# Side-chain replacements in an antibody Fv modelled against a Pleosporales DRBM domain-containing protein

The starting design is an antibody Fv that sits against a DRBM domain-containing protein from Pleosporales, or possibly one domain of it, mainly through its light chain. All structures and binding effects here are model predictions, and experiments might show otherwise.

Target sequence: MTERTRTRREPLPNLRGEDETEIQLLTQLIESGAWMLSPLRPPTCVIGRIPPEEVTDGGPKYCVSLYSMGNGGVKGLDSGPKHGLTRKEALSKLLFQVETELGRMMITDKREKREREEVRDREERRAGGSGNN

Starting design: VH: DVQLVESGGGLVQPGGSRKLSCAASGFTFNDYGMHWVRQAPEKGLEWVAYINYDGSKKYYADTVKGRFTISRDNPKNTLFLQMTSLRSEDTAMYYCARPYESERRPYPGIYVWGAGTTVTVSS VL: DIQLTQSPASLAVSLGQRVTISCRASESDGAAEFGEMQWYQQKPGQPPKLLIYADALRASGVPARFSGSGSGTDFSLNIHPVEEDDIAMYFCQQEFFFRYTFGGGTKLEIK

Predicted starting complex, target first:
């Protein structure tokens, strides 16, 4: 063995940043919100690396998606992918989409509740409604 | 051979109605969301509407909301755009278009385009 | 709503030169940076052709002389070296939560 074949190993690149706690939090927020939108099969937020041969200079390096698993392991893509130069960027896009869908759901639910209450109030007035108590 | 063929264009008077059709072939139609995009003569592109793979979600540009309805017939591999209350600014070439990948997979940009059908709104 | 400001509106360059087309996304609440940018080429009498998606990824069959760059709200399409086949209109397009907005277009001419 020559000294050249025993060259000191260079450290592996750090493929994860110092933001691992933030990445975990973003993932949890995405999954919690998505579960509210689709409670029967809670989706999993996954982070992928774009294949090295497809990465362009200054282009996205990560993609993030929501998947759910059906019976027999049948995978379903629920949302995404969203792309980013960093995991945080890609996750932020997916979180924004989930939060927007949640907001739409909440507004729709409130409008429907108000409409049901208006119908009930109108019916009580026609029936000569009694006092409270 | 992936192919999208639009039809149903033509001349219509203001306030009139028109239904565009798009026949899809060469791919599994019900795996994909679909777009309508229009282009007025010698002008830029304007996105009109999107419908997801099973038709449960529909999205519209603000310029057409309330007047246009996107729909699909998956057994017949056909996309539709029902246009009502047509105005002169609706005069354009209307393209049927498909995303790069299916909704059951990543769907970046708009990849497959038809040749278009022209709608002309004039009195 | 997201608005796209694309510039220049037109340009003419010599073969082999570098072309840069700019696209800036804006929205009153700052949400534009959550979108993703696409670039299209449209030759006369033809429908658009996708060149770049997800800010900088090339679509299948697109030559490497087309490249996208930028992030957030400011994006560019670069063409280098410019070839005669590149005479076309170019459009940026932002995809944002099932909303799709096109830029005004850039006409590229070759001397």
């Amino acid at each position: 063995m020559t000294e050249r074949t025993r060259t000191r190993r260079e450290p592996l690149p750090n493929l994860r940043g110092e933001d691992e706690t933030e990445i975990q939090l973003l993932t949890q927020l995405i999954e919690s919100g998505a579960w509210m939108l689709s409670p029967l099969r809670p989706p999993t937020c996954v982070i992928g690396r774009i294949p090295p041969e497809e990465v362009t200079d200054g282009g996205p390096k990560y993609c993030v998606s929501l998947y759910s698993m059906g019976n027999g392991g049948v995978k379903g893509l629920d949302s995404g992918p969203k792309h980013g130069l960093t995991r945080k960027e890609a996750l932020s896009k997916l979180l924004f989409q989930v939060e927007t869908e949640l907001g739409r759901m909440m507004i729709t639910d409130k409008r429907e509740k108000r409409e049901r209450e208006e119908v009930r109030d109108r019916e009580e007035r026609r029936a000569g409604g009694s006092g409270n108590n | 051979d992936v192919q999208l063929v639009e039809s149903g264009g033509g001349l219509v008077q203001p306030g009139g109605s028109r239904k565009l059709s798009c026949a899809a072939s060469g791919f599994t139609f019900n795996d994909y969301g679909m777009h309508w995009v229009r282009q007025a003569p010698e002008k830029g592109l304007e996105w009109v509407a999107y419908i997801n793979y099973d038709g449960s979600k529909k999205y519209y540009a603000d310029t057409v909301k309330g007047r246009f309805t996107i729909s699909r017939d998956n057994p017949k591999n056909t996309l539709f755009l029902q246009m009502t209350s047509l105005r002169s600014e609706d005069t354009a070439m209307y393209y049927c278009a498909r995303p790069y990948e299916s909704e059951r997979r990543p769907y970046p940009g708009i990849y497959v385009w038809g040749a278009g059908t022209t709608v002309t709104v004039s009195s | 709503d997201i608005q796209l400001t694309q510039s220049p509106a037109s340009l003419a360059v010599s073969l082999g030169q570098r072309v840069t087309i700019s696209c800036r996304a804006s929205e009153s609440d700052g949400a534009a940076e959550f979108g993703e940018m696409q670039w299209y080429q449209q030759k006369p009498g033809q429908p658009p052709k996708l060149l770049i998606y997800a800010d900088a990824l090339r679509a299948s069959g697109v030559p490497a002389r087309f490249s996208g760059s930028g992030s957030g709200t400011d994006f560019s399409l670069n063409i280098h070296p410019v070839e005669e086949d590149d005479i076309a209109m170019y459009f940026c397009q932002q995809e944002f939560f099932f909303r799709y907005t096109f830029g005004g277009g850039t006409k590229l001419e070759i001397k």

Residues are numbered sequentially along each chain, without an antibody numbering scheme. Light CDR-L1 and CDR-L3 lie along the target helix bearing Lys93, Phe96, Gln97 and Thr100, and CDR-L1 also reaches target His83 on a strand. Light CDR-L2 meets His83 and the target loop holding Thr56 and Pro60, while heavy CDR-H3 rests on target Pro81. Each candidate is made from, and compared with, the best design so far, called the parent.

(1) Light Ala31Ser replaces a CDR-L1 alanine that packs against target Phe96. Predicted affinity is essentially unchanged, and the parent stays. Serine keeps the contact, suggesting that the added hydroxyl is tolerated but contributes little.

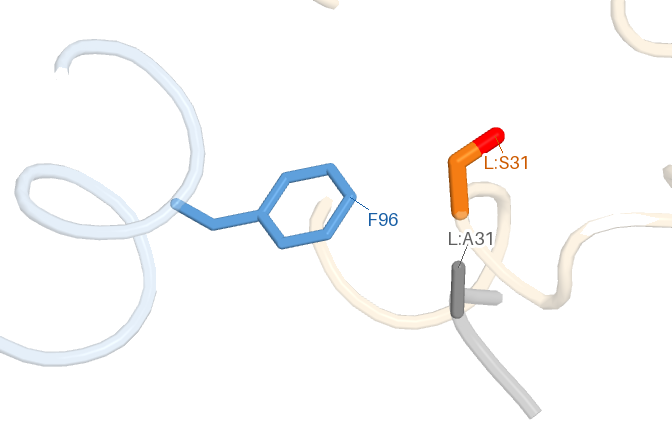
Light Ala31Ser beside target Phe96, with the old side chain in gray, the new one in orange and target residues in blue. Only one of the repeated predictions is pictured each time, with dashes for its possible hydrogen bonds; only those that persist from model to model count as bonds in the text.

(2) Light Glu36His alters a CDR-L1 glutamate that lies against target Lys82, His83 and Lys93, hydrogen-bonds to the backbone and side chain of His83, and forms a salt bridge with Lys93. The candidate comes out far behind in the prediction and is dropped. No reliable pose emerges, probably because histidine lacks the negative charge and paired oxygens that suit this basic patch.

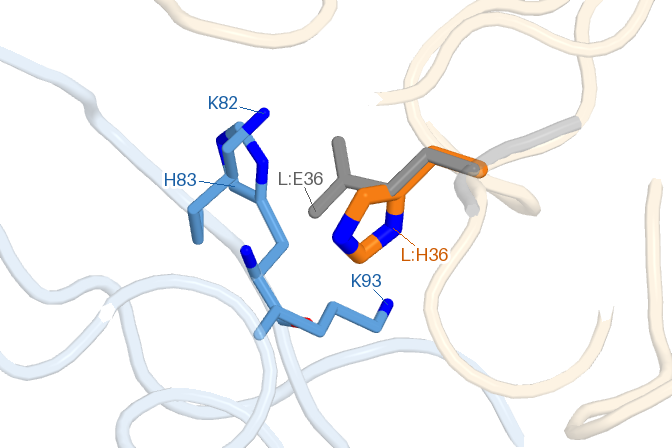
Light Glu36His with target Lys82, His83 and Lys93, the candidate overlaid on the parent's pose.

(3) This candidate combines heavy Arg104Glu with light Phe34Tyr, Ala54Thr and Phe97Arg. Heavy Arg104 has no steady target contact. Light Phe34 packs against target Lys93 and Phe96, light Ala54 against target His83, and light Phe97 against target Gln97 and Thr100. Predicted affinity falls steeply, so the parent stands. The Fv cannot be placed with confidence, and the loss cannot be assigned to any one replacement.

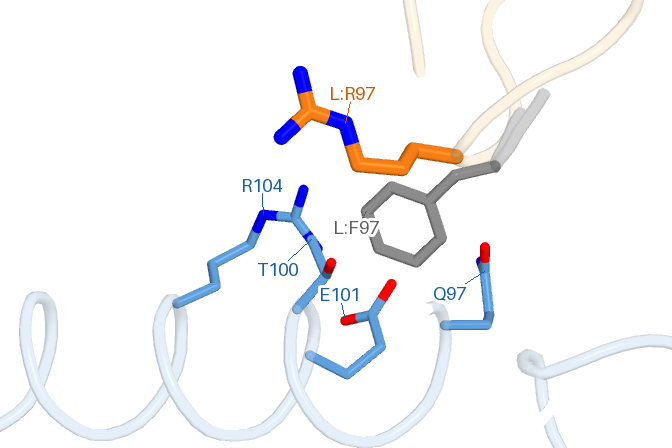
Light Phe97Arg with target Gln97, Thr100, Glu101 and Arg104.

(4) Light Ala54Gln lengthens the CDR-L2 side chain that rests on target His83. It is predicted to weaken binding greatly and is not kept. The pose becomes uncertain. There may be room for little more than a methyl group here, which would also fit the result of candidate 3, with its threonine.

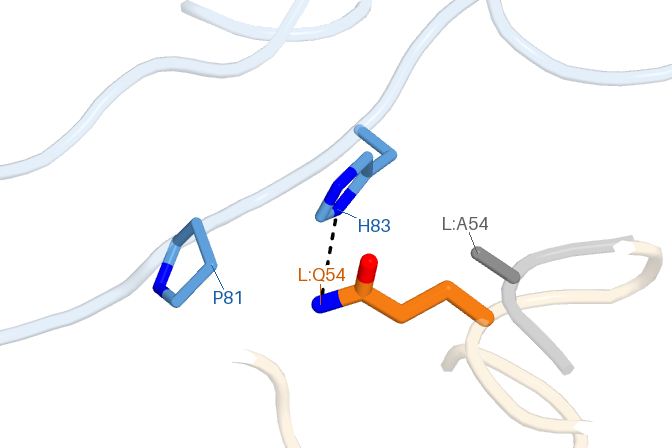
Light Ala54Gln with target Pro81 and His83.

(5) Heavy Glu103His and Arg104Gly accompany light Ala31Ser and Ala54Thr. In heavy CDR-H3, Glu103 grazes target Leu77 and Arg104 has no consistent partner; the light alanines touch target Phe96 and His83, respectively. The prediction puts this candidate far behind the parent, which stays. No dependable pose is found. Light Ala31Ser is neutral alone, and crowding at light 54 is a plausible cause, but the heavy replacements may also contribute.

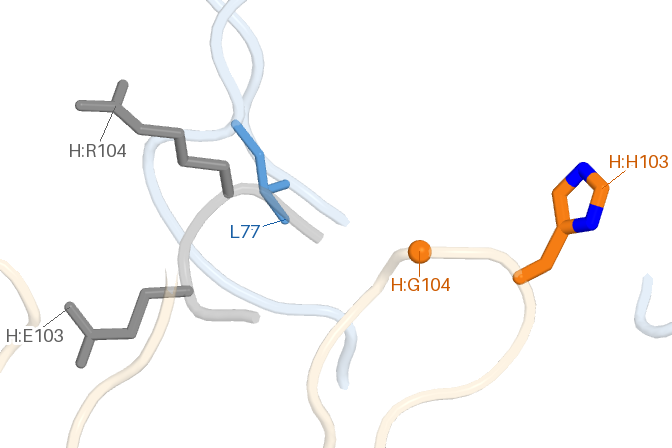
Heavy Glu103His and Arg104Gly near target Leu77, the candidate overlaid on the parent's pose.

(6) Light Leu57Asn exchanges the CDR-L2 leucine that packs against target Pro60. Predicted affinity falls sharply, and the replacement is discarded. The model settles on no clear pose. A shorter, polar amide is probably a poor substitute for leucine against the nonpolar proline ring.

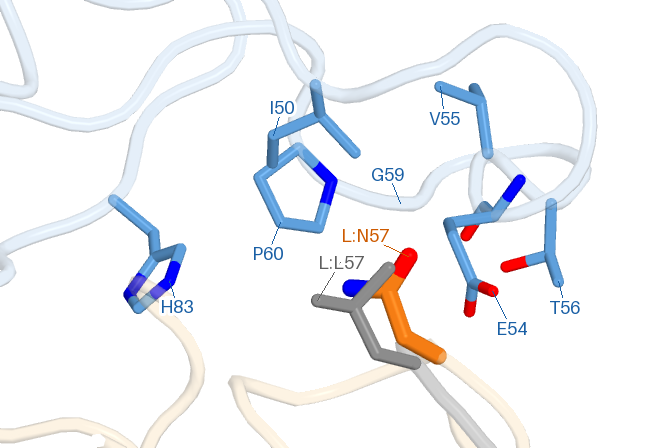
Light Leu57Asn with target Pro60 and nearby residues, including Ile50, Thr56 and His83.

(7) Light Phe97Gly removes the CDR-L3 ring that lies on target Gln97 and Thr100. This is predicted to strengthen binding, and the candidate becomes the parent. Glycine only brushes target Gln97, Thr100, Glu101 and Arg104, so added packing does not explain the gain. A bulky ring may suit this polar helix face poorly, or glycine may let the loop settle more easily.

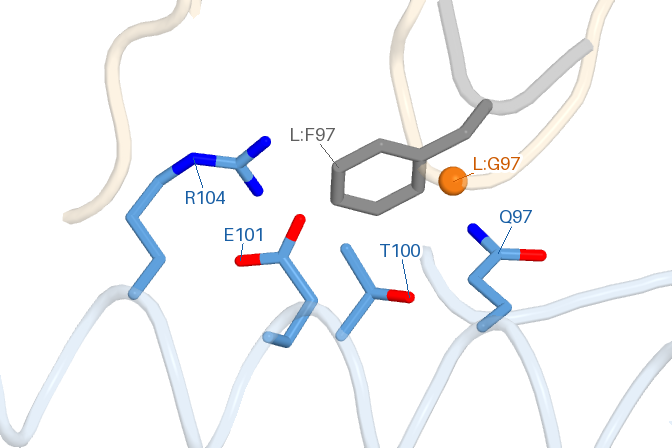
Light Phe97Gly with target Gln97, Thr100, Glu101 and Arg104.

(8) Heavy Asn52Tyr and Pro108Asn are combined with light Ala31Thr and Glu36Gln. In the parent, heavy Asn52 skims target Asp78, heavy Pro108 rests on target His83, light Ala31 touches target Phe96, and light Glu36 bonds to target His83 and Lys93. The candidate comes out far behind in the prediction and is set aside. Its pose is unresolved. Glutamine cannot form the salt bridge, a likely cost given candidate 2, although this combination does not isolate it.

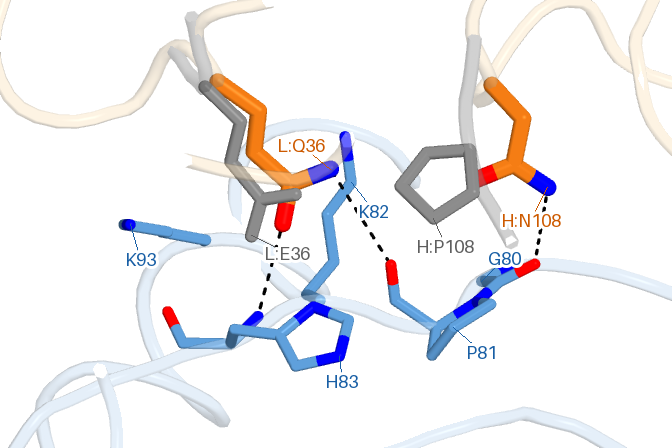
Light Glu36Gln and heavy Pro108Asn with target Gly80, Pro81, Lys82, His83 and Lys93.

(9) Light Asp55Glu extends a CDR-L2 acid that has marginal contact with target Lys93. Predicted affinity holds about level, leaving the parent in place. Glutamate touches the lysine just as lightly, so the extra reach appears to add nothing.

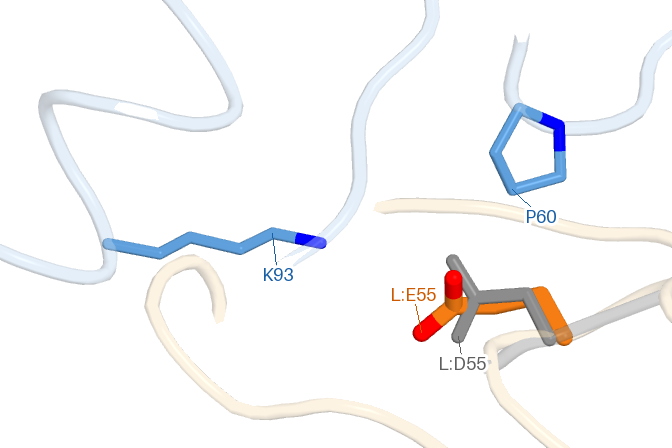
Light Asp55Glu with target Pro60 and Lys93.

(10) The light chain receives Glu36Ile, Tyr53Gln, Leu57Gly and Phe98Arg. Light Glu36 bonds to target His83 and Lys93, framework Tyr53 grazes target His83, and Leu57 covers target Pro60. Light Phe98, in CDR-L3, packs against target Asp78, Gln97 and Glu101. Together the replacements are predicted to weaken binding severely, and none is kept. No trustworthy pose results. Losing light Glu36 and Leu57, each sensitive when replaced alone, could account for this, so little can be inferred about the other positions.

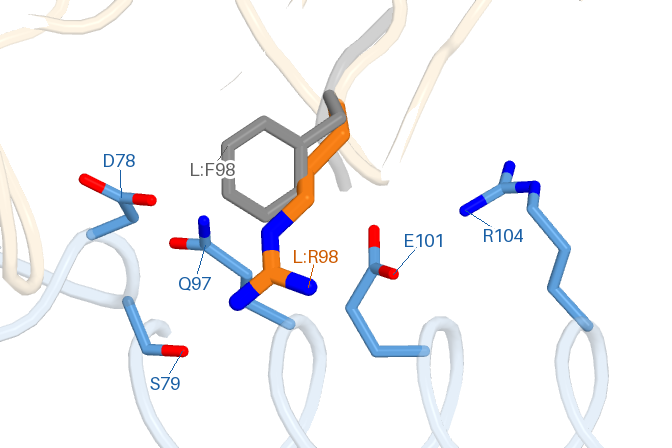
Light Phe98Arg with target Asp78, Ser79, Gln97, Glu101 and Arg104, the candidate overlaid on the parent's pose.

(11) Heavy Glu103Ser shortens a CDR-H3 residue that now packs against target Lys75. The candidate is about even with the parent in the prediction and is not adopted. Serine has no lasting target contact, which suggests that the glutamate side chain contributes little in this parent.

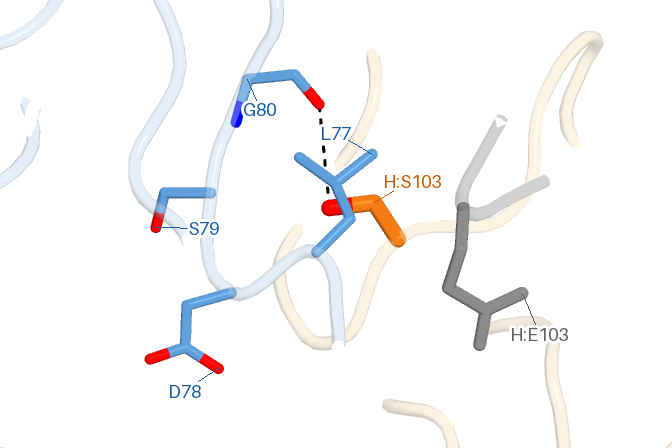
Heavy Glu103Ser with target Leu77, Asp78, Ser79 and Gly80, the parent overlaid on the candidate's pose.

(12) Light Phe96Ile replaces the CDR-L3 ring that packs against the target's own Phe96. Predicted affinity rises, making this the new parent. Isoleucine preserves the contact, and heavy Tyr107 gains packing against target Pro81. The smaller side chain may retain the nonpolar fit while letting neighbouring loops seat better.

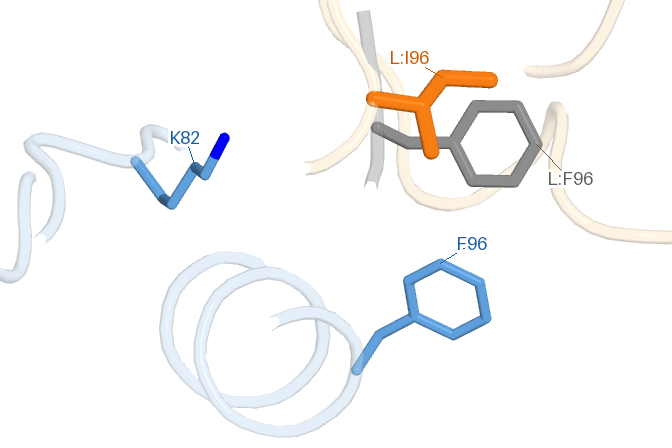
Light Phe96Ile with target Lys82 and Phe96.

(13) Heavy Lys57Tyr and Pro106Leu enter with light Ala56Lys and Phe98Lys. In the parent, heavy Lys57 (CDR-H2) brushes target Asp78, and heavy Pro106 brushes target Gly80 and Pro81. The backbone of light Ala56 hydrogen-bonds to target Thr56, and light Phe98 lies against target Gln97. The candidate comes out ahead in the prediction, and all four replacements carry forward. The pose shifts. Heavy Tyr57 packs against target Leu37 and Met105, while heavy Leu106 only skims target Pro81. Light Lys56 lies along target Gly58 and Gly59, hydrogen-bonding to the Gly58 backbone. Light Lys98 lies against target Asp78 and Glu101, hydrogen-bonding to the Asp78 backbone. Elsewhere, heavy Asp31 gains salt bridges with target Arg41 and Lys75, and the heavy Gly33 backbone bonds to target Asp78. Heavy Tyr59 loses a hydrogen bond to target Glu101, and heavy Tyr107 leaves target Pro81. An aromatic ring on a nonpolar patch and a lysine among acids are plausible benefits, but no replacement can be credited separately.

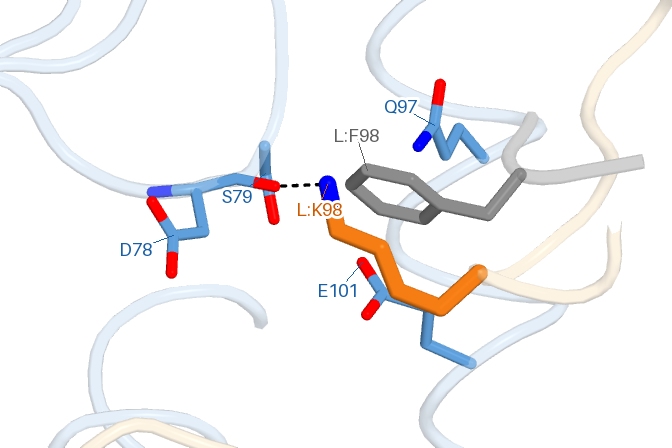
Light Phe98Lys with target Asp78, Ser79, Gln97 and Glu101.

(14) Light Leu57Thr alters the leucine that still packs against target Pro60. Predicted affinity falls, and the parent is retained. Threonine scarcely reaches the proline. Heavy Glu103 also loses a backbone hydrogen bond with target Gly76, and heavy Lys65 is no longer near the like-charged target Arg111. As with asparagine and glycine, the side chain probably offers too little nonpolar surface.

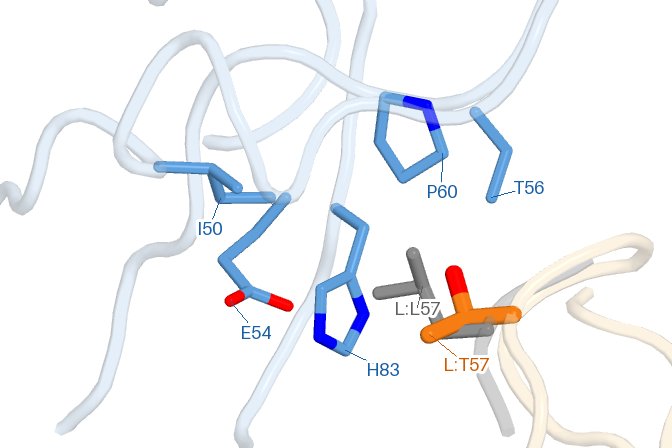
Light Leu57Thr with target Ile50, Glu54, Thr56, Pro60 and His83.

(15) Heavy Leu106His changes the CDR-H3 leucine that lightly touches target Pro81. The candidate comes out behind in the prediction and is not kept. Histidine packs against Pro81, and light Lys98 gains contact with target Gln97. However, heavy Tyr100 loses its packing on target Asp78, heavy Glu103 loses its backbone bond with target Gly76, and heavy Lys65 leaves the vicinity of target Arg111. The closer local contact may come at the expense of how the rest of CDR-H3 sits.

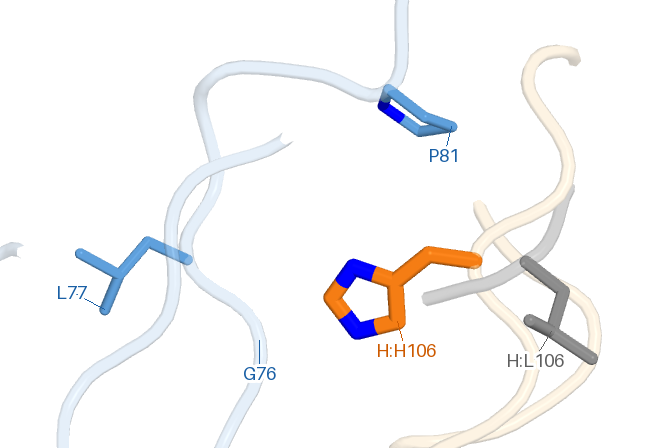
Heavy Leu106His with target Gly76, Leu77 and Pro81.

The best design overall is candidate 13, which has a confidently modelled interface and comes out far ahead of the start in the prediction. It carries heavy Lys57Tyr and Pro106Leu, and light Ala56Lys, Phe96Ile, Phe97Gly and Phe98Lys.

Final design: VH: DVQLVESGGGLVQPGGSRKLSCAASGFTFNDYGMHWVRQAPEKGLEWVAYINYDGSYKYYADTVKGRFTISRDNPKNTLFLQMTSLRSEDTAMYYCARPYESERRLYPGIYVWGAGTTVTVSS VL: DIQLTQSPASLAVSLGQRVTISCRASESDGAAEFGEMQWYQQKPGQPPKLLIYADKLRASGVPARFSGSGSGTDFSLNIHPVEEDDIAMYFCQQEIGKRYTFGGGTKLEIK

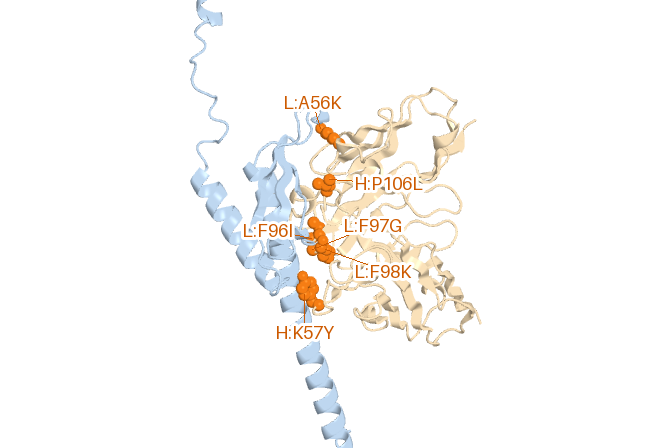
The final complex, with the target in pale blue, the Fv in pale orange and side chains that differ from the start as orange spheres.

For this target, the predictions favor three light-chain anchors: glutamate at 36 for target His83 and Lys93, a small residue at 54 against target His83, and leucine at 57 over target Pro60. Along the target helix, they prefer isoleucine at light 96 and glycine at light 97 to aromatic rings. They also favor, though only as a group, tyrosine at heavy 57 on target Leu37 and Met105, leucine at heavy 106, lysine at light 56 by the target Gly58 backbone, and lysine at light 98 by target Asp78 and Glu101. The final model further rests on light Phe34 against the helix, heavy Asp31 paired with target Arg41 and Lys75, and heavy Tyr100 and Arg105 around target Asp78, none tested individually. The predictions argue against removing the acid at light 36, enlarging light 54, putting short or polar residues at light 57, and placing histidine at heavy 106.